Scientist: The target is bacterial 50S ribosomal protein L33: MIEFYDVKSRSKVKVPEANIVKKKTTRKTKSGATQTRYQFVAEYNGMKLFKFINEETFNKATDIKEGK

The starting antibody Fv is: VH: EVQLVESGGGLVQPGGSLRLSCAASGFTFSKFFMNWVRQAPGKGLEWVGEILSKAFDYTTHYAESVKGRFTISRDDSKNSLYLQMNSLKTEDTAVYYCARIELSFLLTDWEDRETSPWGQGTTVTVSS VL: DIVMTQTPLSLSVTPGQPASISCKSSQSVEFDEGNIFLNWVLQKPGQSPQRLIYEASNRSSGVPDRFSGSGSGTDFTLKISRVEAEDVGVYYCMQQFKAHTFGQGTKLEIK

Here is the predicted structure of the unmutated complex.
């Protein structure tokens, strides 16, 4: 179970890992630098919940499917 | 160009009603949460309320000071946000801003996270 | 409700000098490590508010790099490394964790 913030209820909710994917995305800033971001993305009550995670958490989450 | 334009402000007597509108352009309106924020003359910013996107069932939240009197709605087909104000009080006198205020971790598009547009405001005066 | 307390409420700064504004919340506005519900907003004289900083430390598009934000939990700071005349206005911290609230504002003036 991983904790997410549900903005509809303005509260924390717990989501099973089976309903979570992890994502690694990159972008270029206006200066041209590459910025890497890591997220968990959950399906919960018909909506998607997101939270930022650090690289360590991303790598340790070996049992969570990687999404695009 | 991203724009938010408020309208519908005016002079109204206490106990009266007024409906504000906010026209959005330059972004996919239906994707975002929208907010009303007000500023009484010579005072700081005060959040009025929000309406979430369709993905979150258009859920609304309100500041305690306006709960039960104000209703936020949106029409995604018209890129428009509304504030219905009923039972107005003199302390509701303010400039009312429409604002796109979002939790950045809910946004997957990079540019969306780096912008948070506000409108120019519309003035509501509640006076006898 | 989460109360946001800013210090100082007024600040006079010689151009080119640094400025620092503190914002304290009555309870944590951080969800997990790295998910911070704290923004900084500037309202220049006669203008609409504009967001400067989101998630405590990220500059919005078009914000000069002399603006930086830091902090976590309940304690947050906005710094301007070298104040310029265009920086005058009222600075607000705002939390988004629970029913958005703003600090009282900090008025920055050039001395």
């Amino acid at each position: 179970m991983i904790e997410f913030y549900d903005v509809k209820s303005r509260s924390k909710v717990k989501v099973p890992e089976a309903n979570i994917v992890k994502k690694k995305t990159t972008r270029k800033t206006k200066s041209g630098a590459t910025q890497t971001r890591y997220q968990f993305v959950a399906e919960y009550n018909g909506m998607k919940l997101f939270k930022f995670i650090n690289e360590e958490t991303f790598n340790k989450a070996t049992d969570i499917k990687e999404g695009k | 160009e991203v724009q938010l334009v408020e309208s519908g402000g005016g002079l109204v007597q206490p106990g009266g009603s007024l409906r504000l509108s906010c026209a959005a352009s330059g972004f996919t309106f239906s994707k975002f949460f929208m907010n009303w924020v007000r500023q009484a003359p010579g005072k700081g910013l005060e959040w009025v309320g929000e309406i979430l996107s369709k993905a979150f069932d258009y859920t609304t939240h309100y500041a305690e000071s306006v709960k039960g009197r104000f209703t936020i709605s949106r029409d995604d087909s018209k890129n428009s946000l509304y504030l219905q104000m009923n039972s107005l009080k003199t302390e509701d006198t303010a400039v009312y801003y429409c604002a796109r205020i979002e939790l950045s971790f809910l946004l997957t598009d990079w540019e969306d996270r780096e912008t948070s547009p506000w409108g120019q405001g519309t003035t509501v005066t509640v006076s006898s | 409700d989460i109360v946001m307390t800013q210090t100082p409420l007024s600040l006079s700064v010689t151009p080119g000098q640094p400025a620092s504004i503190s914002c304290k919340s009555s309870q944590s506005v951080e969800f997990d490590e790295g998910n911070i519900f704290l923004n900084w907003v500037l309202q220049k004289p006669g203008q609409s508010p504009q967001r400067l900083i989101y998630e405590a430390s990220n500059r919005s598009s078009g914000v000069p790099d002399r603006f930086s934000g830091s902090g976590s939990g309940t304690d947050f700071t906005l710094k301007i490394s070298r104040v310029e005349a265009e920086d005058v206005g009222v600075y607000y911290c705002m939390q988004q964790f629970k029913a958005h609230t703003f600090g009282q504002g900090t008025k920055l003036e050039i001395k």

How does it sit?

Colleague: Numbering each chain sequentially, heavy CDR2 covers target Val7 and Lys8, heavy CDR3 reaches target Phe52 and Arg27, and light CDR1 and CDR3 surround target Tyr5. All structures and binding effects here are computed, not measured.

Scientist: Does light Phe31→Leu hurt or help predicted binding?

Colleague: It helps greatly, and becomes the reference, our best so far. This CDR1 position keeps target Glu3, Phe4, Lys12 and Lys51 but releases Tyr5, as does heavy Phe105. A smaller hydrophobic side chain probably fits more comfortably.

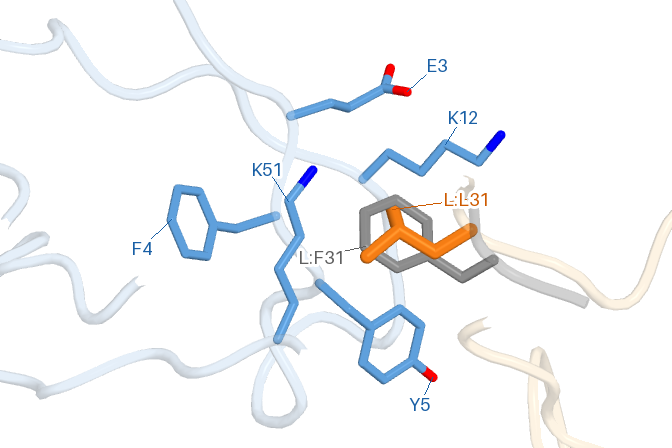
Light Phe31→Leu by target Tyr5, Lys12 and Lys51, with the old side chain gray, the new orange and target residues blue. The close-ups each come from a single predicted structure, whose polar contacts are dashed; the discussion ignores those that don't recur across predictions.

Scientist: True or false: light Leu31→Glu/Glu33→Asn binds about like the reference?

Colleague: False; it is predicted to bind worse. Light Glu31 trades leucine's contacts for packing and a backbone hydrogen bond with target Tyr5, while light Asn33 meets target Lys51. Lost hydrophobic packing may matter, though either swap could be responsible.

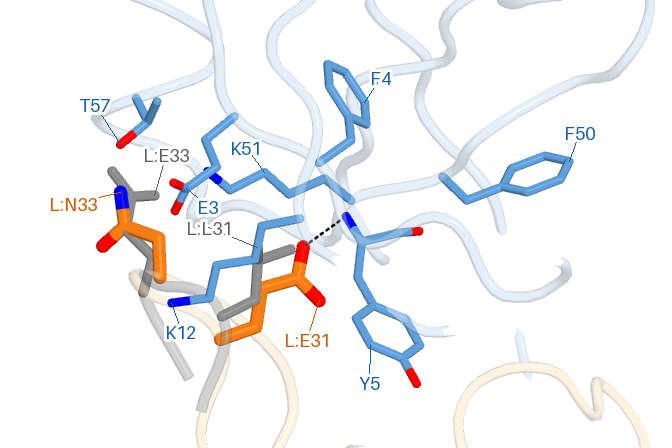
Light Leu31→Glu/Glu33→Asn near target Phe4, Tyr5 and Lys51.

Scientist: Up, down or flat: where does heavy Leu52→Trp/Arg113→Lys take predicted binding?

Colleague: Down. Tryptophan retains target Val7 and Lys8, but heavy Phe56, Asp57 and His61 each lose a contact with that lysine, suggesting crowding. Heavy Lys113 loses arginine's packing against target Phe52.

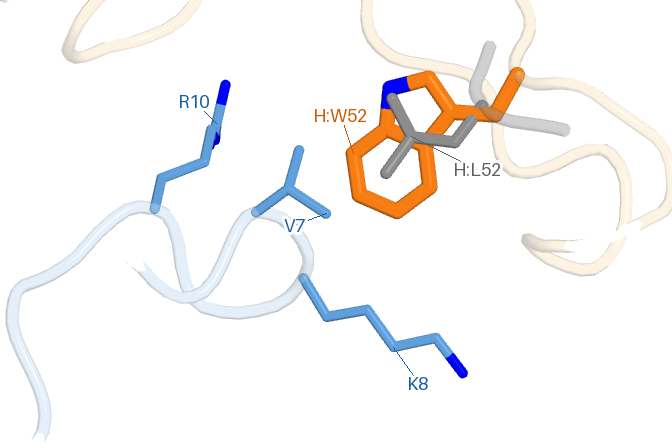
Heavy Leu52→Trp beside target Val7 and Lys8.

Scientist: Will the target be bound less tightly after heavy Glu114→Ile?

Colleague: No, about as tightly in the prediction. The salt bridge to target Arg27 disappears, so it seems dispensable.

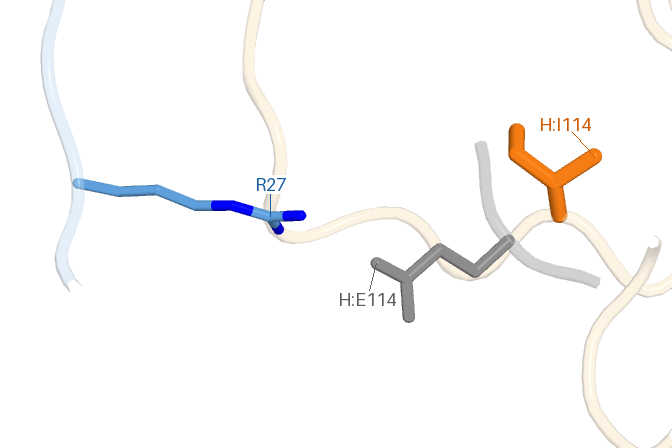
Heavy Glu114→Ile with target Arg27.

Scientist: Does heavy Arg113→Asp hurt or help?

Colleague: Neither, as modelled. It removes a positive charge near target Arg37 but gives up contact with target Phe52. Those effects may cancel, or both may be small.

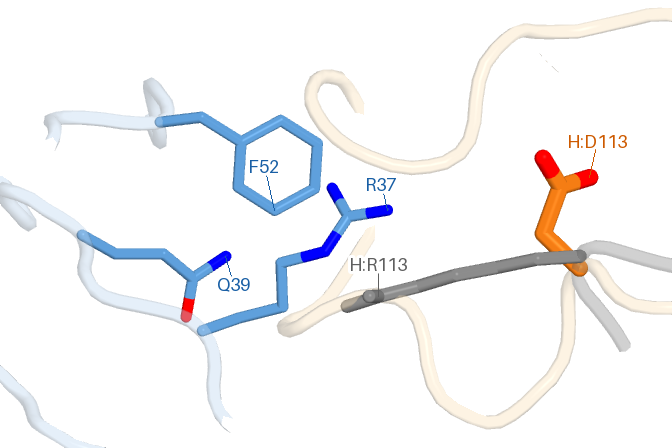
Heavy Arg113→Asp near target Arg37 and Phe52.

Scientist: Light Phe97→Tyr and the reference bind about equally: true or false?

Colleague: True, by prediction. Either CDR3 residue lies against target Tyr5 and Lys12 and keeps the backbone hydrogen bond to Tyr5, so the hydroxyl apparently adds little.

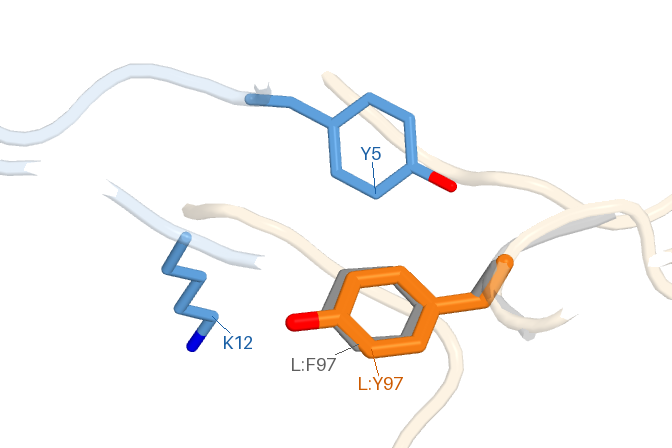
Light Phe97→Tyr beside target Tyr5 and Lys12.

Scientist: Up, down or flat for heavy Phe56→Tyr/light Glu33→Asp?

Colleague: Predicted binding goes down. The ring still touches target Val7, Lys8 and Met47, and light Asp33 gains target Lys51. Heavy His61 and Trp110 lose some packing, but the contacts single out neither swap.

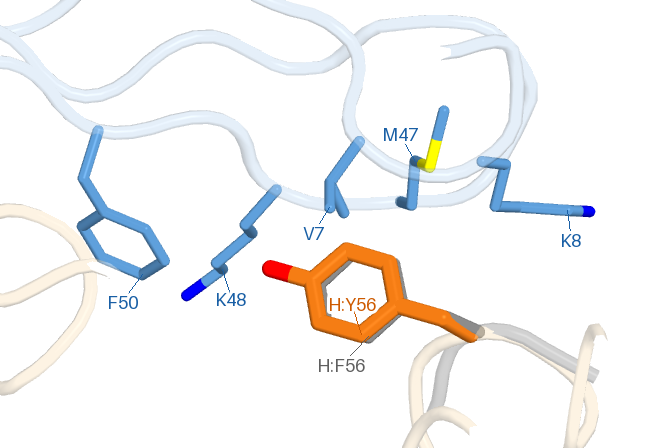
Heavy Phe56→Tyr among target Val7, Lys8 and Met47.

Scientist: Is binding expected to loosen after heavy Leu103→Tyr/light His100→Pro?

Colleague: No, to tighten, and both swaps join the reference. Tyrosine keeps leucine's contacts with target Tyr5 and Val7, while light position 100 only grazes target Arg10 either way. Nearby, heavy Phe105 gains target Tyr5, Val7 and a backbone hydrogen bond to Gln39, though some contacts elsewhere go. Heavy CDR3 may settle better, but this step cannot separate the swaps.

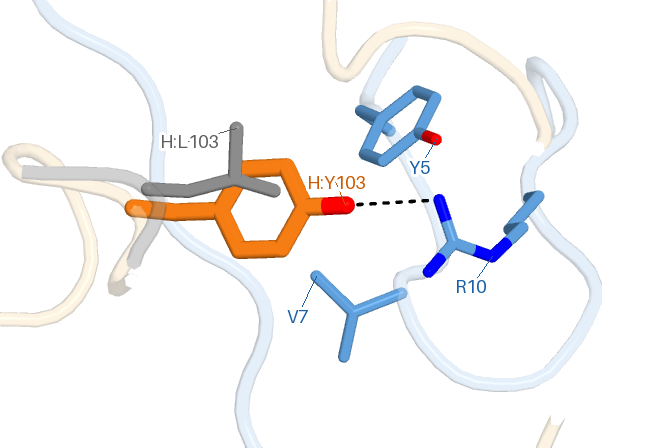
Heavy Leu103→Tyr with target Tyr5, Val7 and Arg10.

Scientist: Does heavy Leu52→Trp/Phe56→Gln help or hurt?

Colleague: It hurts predicted binding. Glutamine abandons the ring's contacts with target Val7, Lys8 and Met47. Tryptophan keeps leucine's partners, but heavy His61 again loses its hydrogen bond to the target Lys8 backbone. That makes tryptophan's bulk suspect, although it comes paired both times.

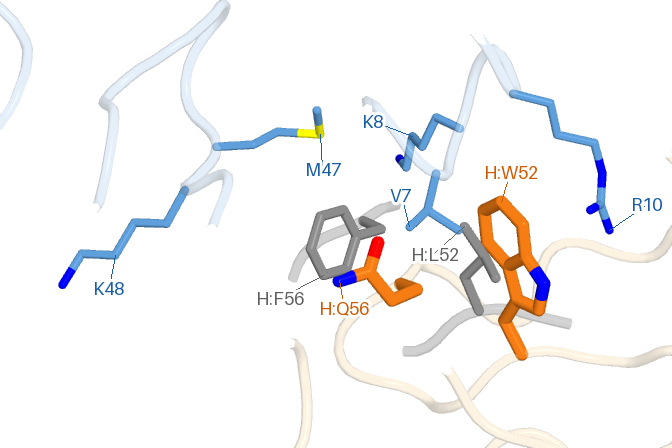
Heavy Leu52→Trp/Phe56→Gln by target Val7, Lys8 and Met47.

Scientist: True or false: light Gly34→Asn leaves binding about equal?

Colleague: False; it is predicted to bind better and becomes the reference. Glycine scarcely reaches target Phe52, whereas asparagine rests against it and Ile53, plausibly filling unused space. Heavy Arg113 also gains a hydrogen bond to target Thr25 and escapes the like charge of target Arg37.

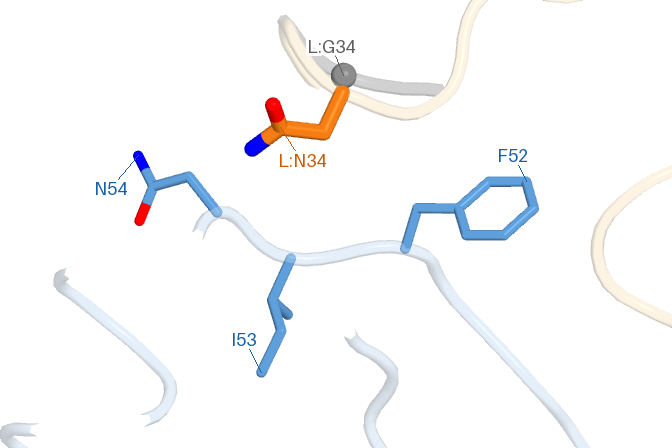
Light Gly34→Asn beside target Phe52 and Ile53.

Scientist: Up, down or flat with heavy Ser104→Pro/light Asn34→Gly?

Colleague: Computed binding goes down. Both positions largely let go of target Phe52, and glycine loses target Ile53. Undoing the previous step could explain this, leaving proline's own effect uncertain.

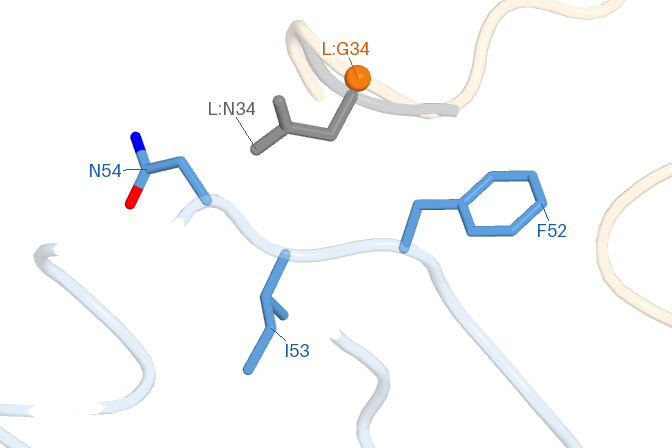
Light Asn34→Gly beside target Phe52 and Ile53.

Scientist: Will heavy Phe56→Glu/Trp110→Asp hold the target less tightly?

Colleague: No, about equally, as modelled. Glutamate keeps target Lys8 but loses Val7 and Met47. Aspartate replaces tryptophan's broad packing across the target strands with a salt bridge to target Arg37. Acids near these basic residues may offset the lost surface.

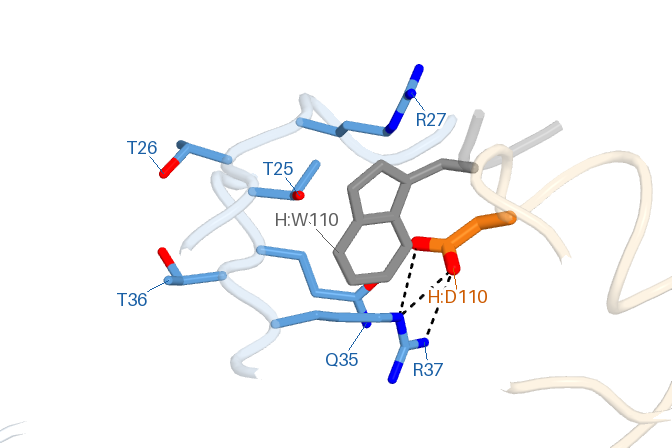
Heavy Trp110→Asp near target Thr25, Arg27 and Arg37.

Scientist: On the current reference, does light Phe97→Tyr hurt or help?

Colleague: Again neither, by prediction. Its contacts with target Tyr5 and Lys12 persist, though light Lys98 loses a backbone hydrogen bond to target Arg10.

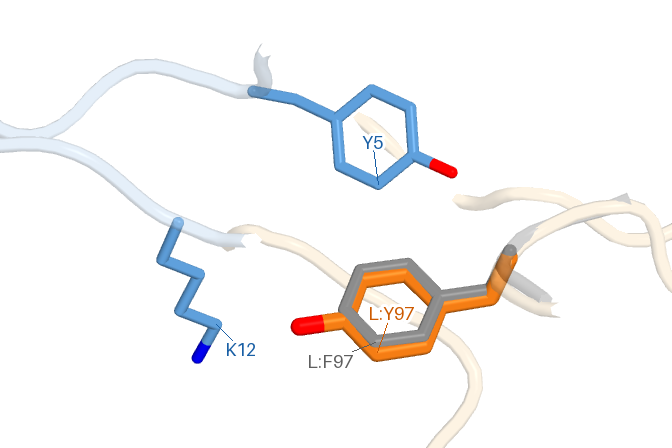
Light Phe97→Tyr with target Tyr5 and Lys12.

Scientist: Heavy Leu106→His roughly matches the reference: true or false?

Colleague: True of predicted binding. Both side chains lean on target Phe50, so this spot seems to tolerate a polar ring.

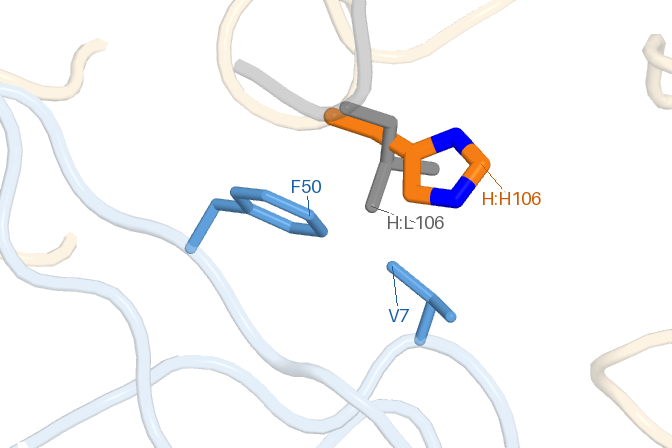
Heavy Leu106→His near target Val7 and Phe50.

Scientist: Does light Phe37→His send predicted binding up, down or leave it flat?

Colleague: Down. Histidine still meets target Tyr5, but its smaller, more polar ring may pack less well. Heavy Phe56 also loses target Lys8, and heavy Arg113 loses target Phe52.

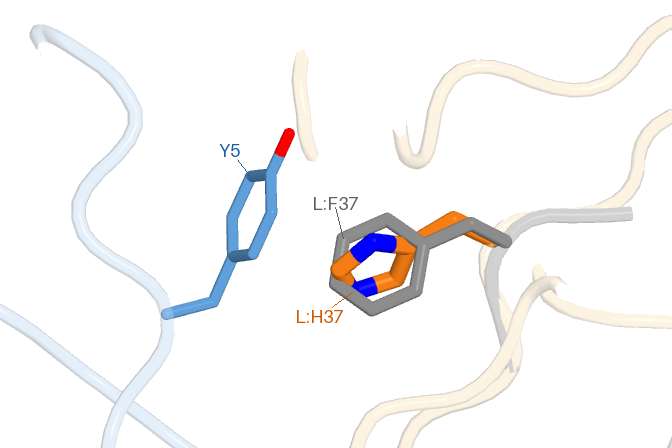
Light Phe37→His beside target Tyr5.

Scientist: Which design comes out best?

Colleague: The one carrying heavy Leu103→Tyr and light Phe31→Leu/Gly34→Asn/His100→Pro, predicted to bind far better than the start, with a confidently modelled interface: VH: EVQLVESGGGLVQPGGSLRLSCAASGFTFSKFFMNWVRQAPGKGLEWVGEILSKAFDYTTHYAESVKGRFTISRDDSKNSLYLQMNSLKTEDTAVYYCARIEYSFLLTDWEDRETSPWGQGTTVTVSS VL: DIVMTQTPLSLSVTPGQPASISCKSSQSVELDENNIFLNWVLQKPGQSPQRLIYEASNRSSGVPDRFSGSGSGTDFTLKISRVEAEDVGVYYCMQQFKAPTFGQGTKLEIK

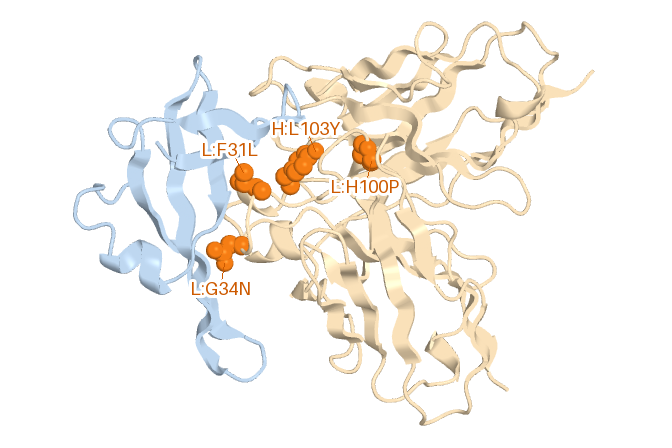
The final complex, target pale blue and binder pale orange, with side chains that differ from the start as orange spheres.

Scientist: So what does this target want?

Colleague: The predictions favor well-fitted packing around target Tyr5, Val7 and Phe52. On the light chain, that means leucine at 31, asparagine over glycine at 34, and phenylalanine over histidine at 37. Heavy Tyr103 and light Pro100 are favored as a pair. Changing charge at heavy 113 or 114 brings no predicted gain. On the weaker evidence of paired swaps, the predictions favor keeping heavy Phe56 and light Glu33, and avoiding an acid at light 31 or tryptophan at heavy 52.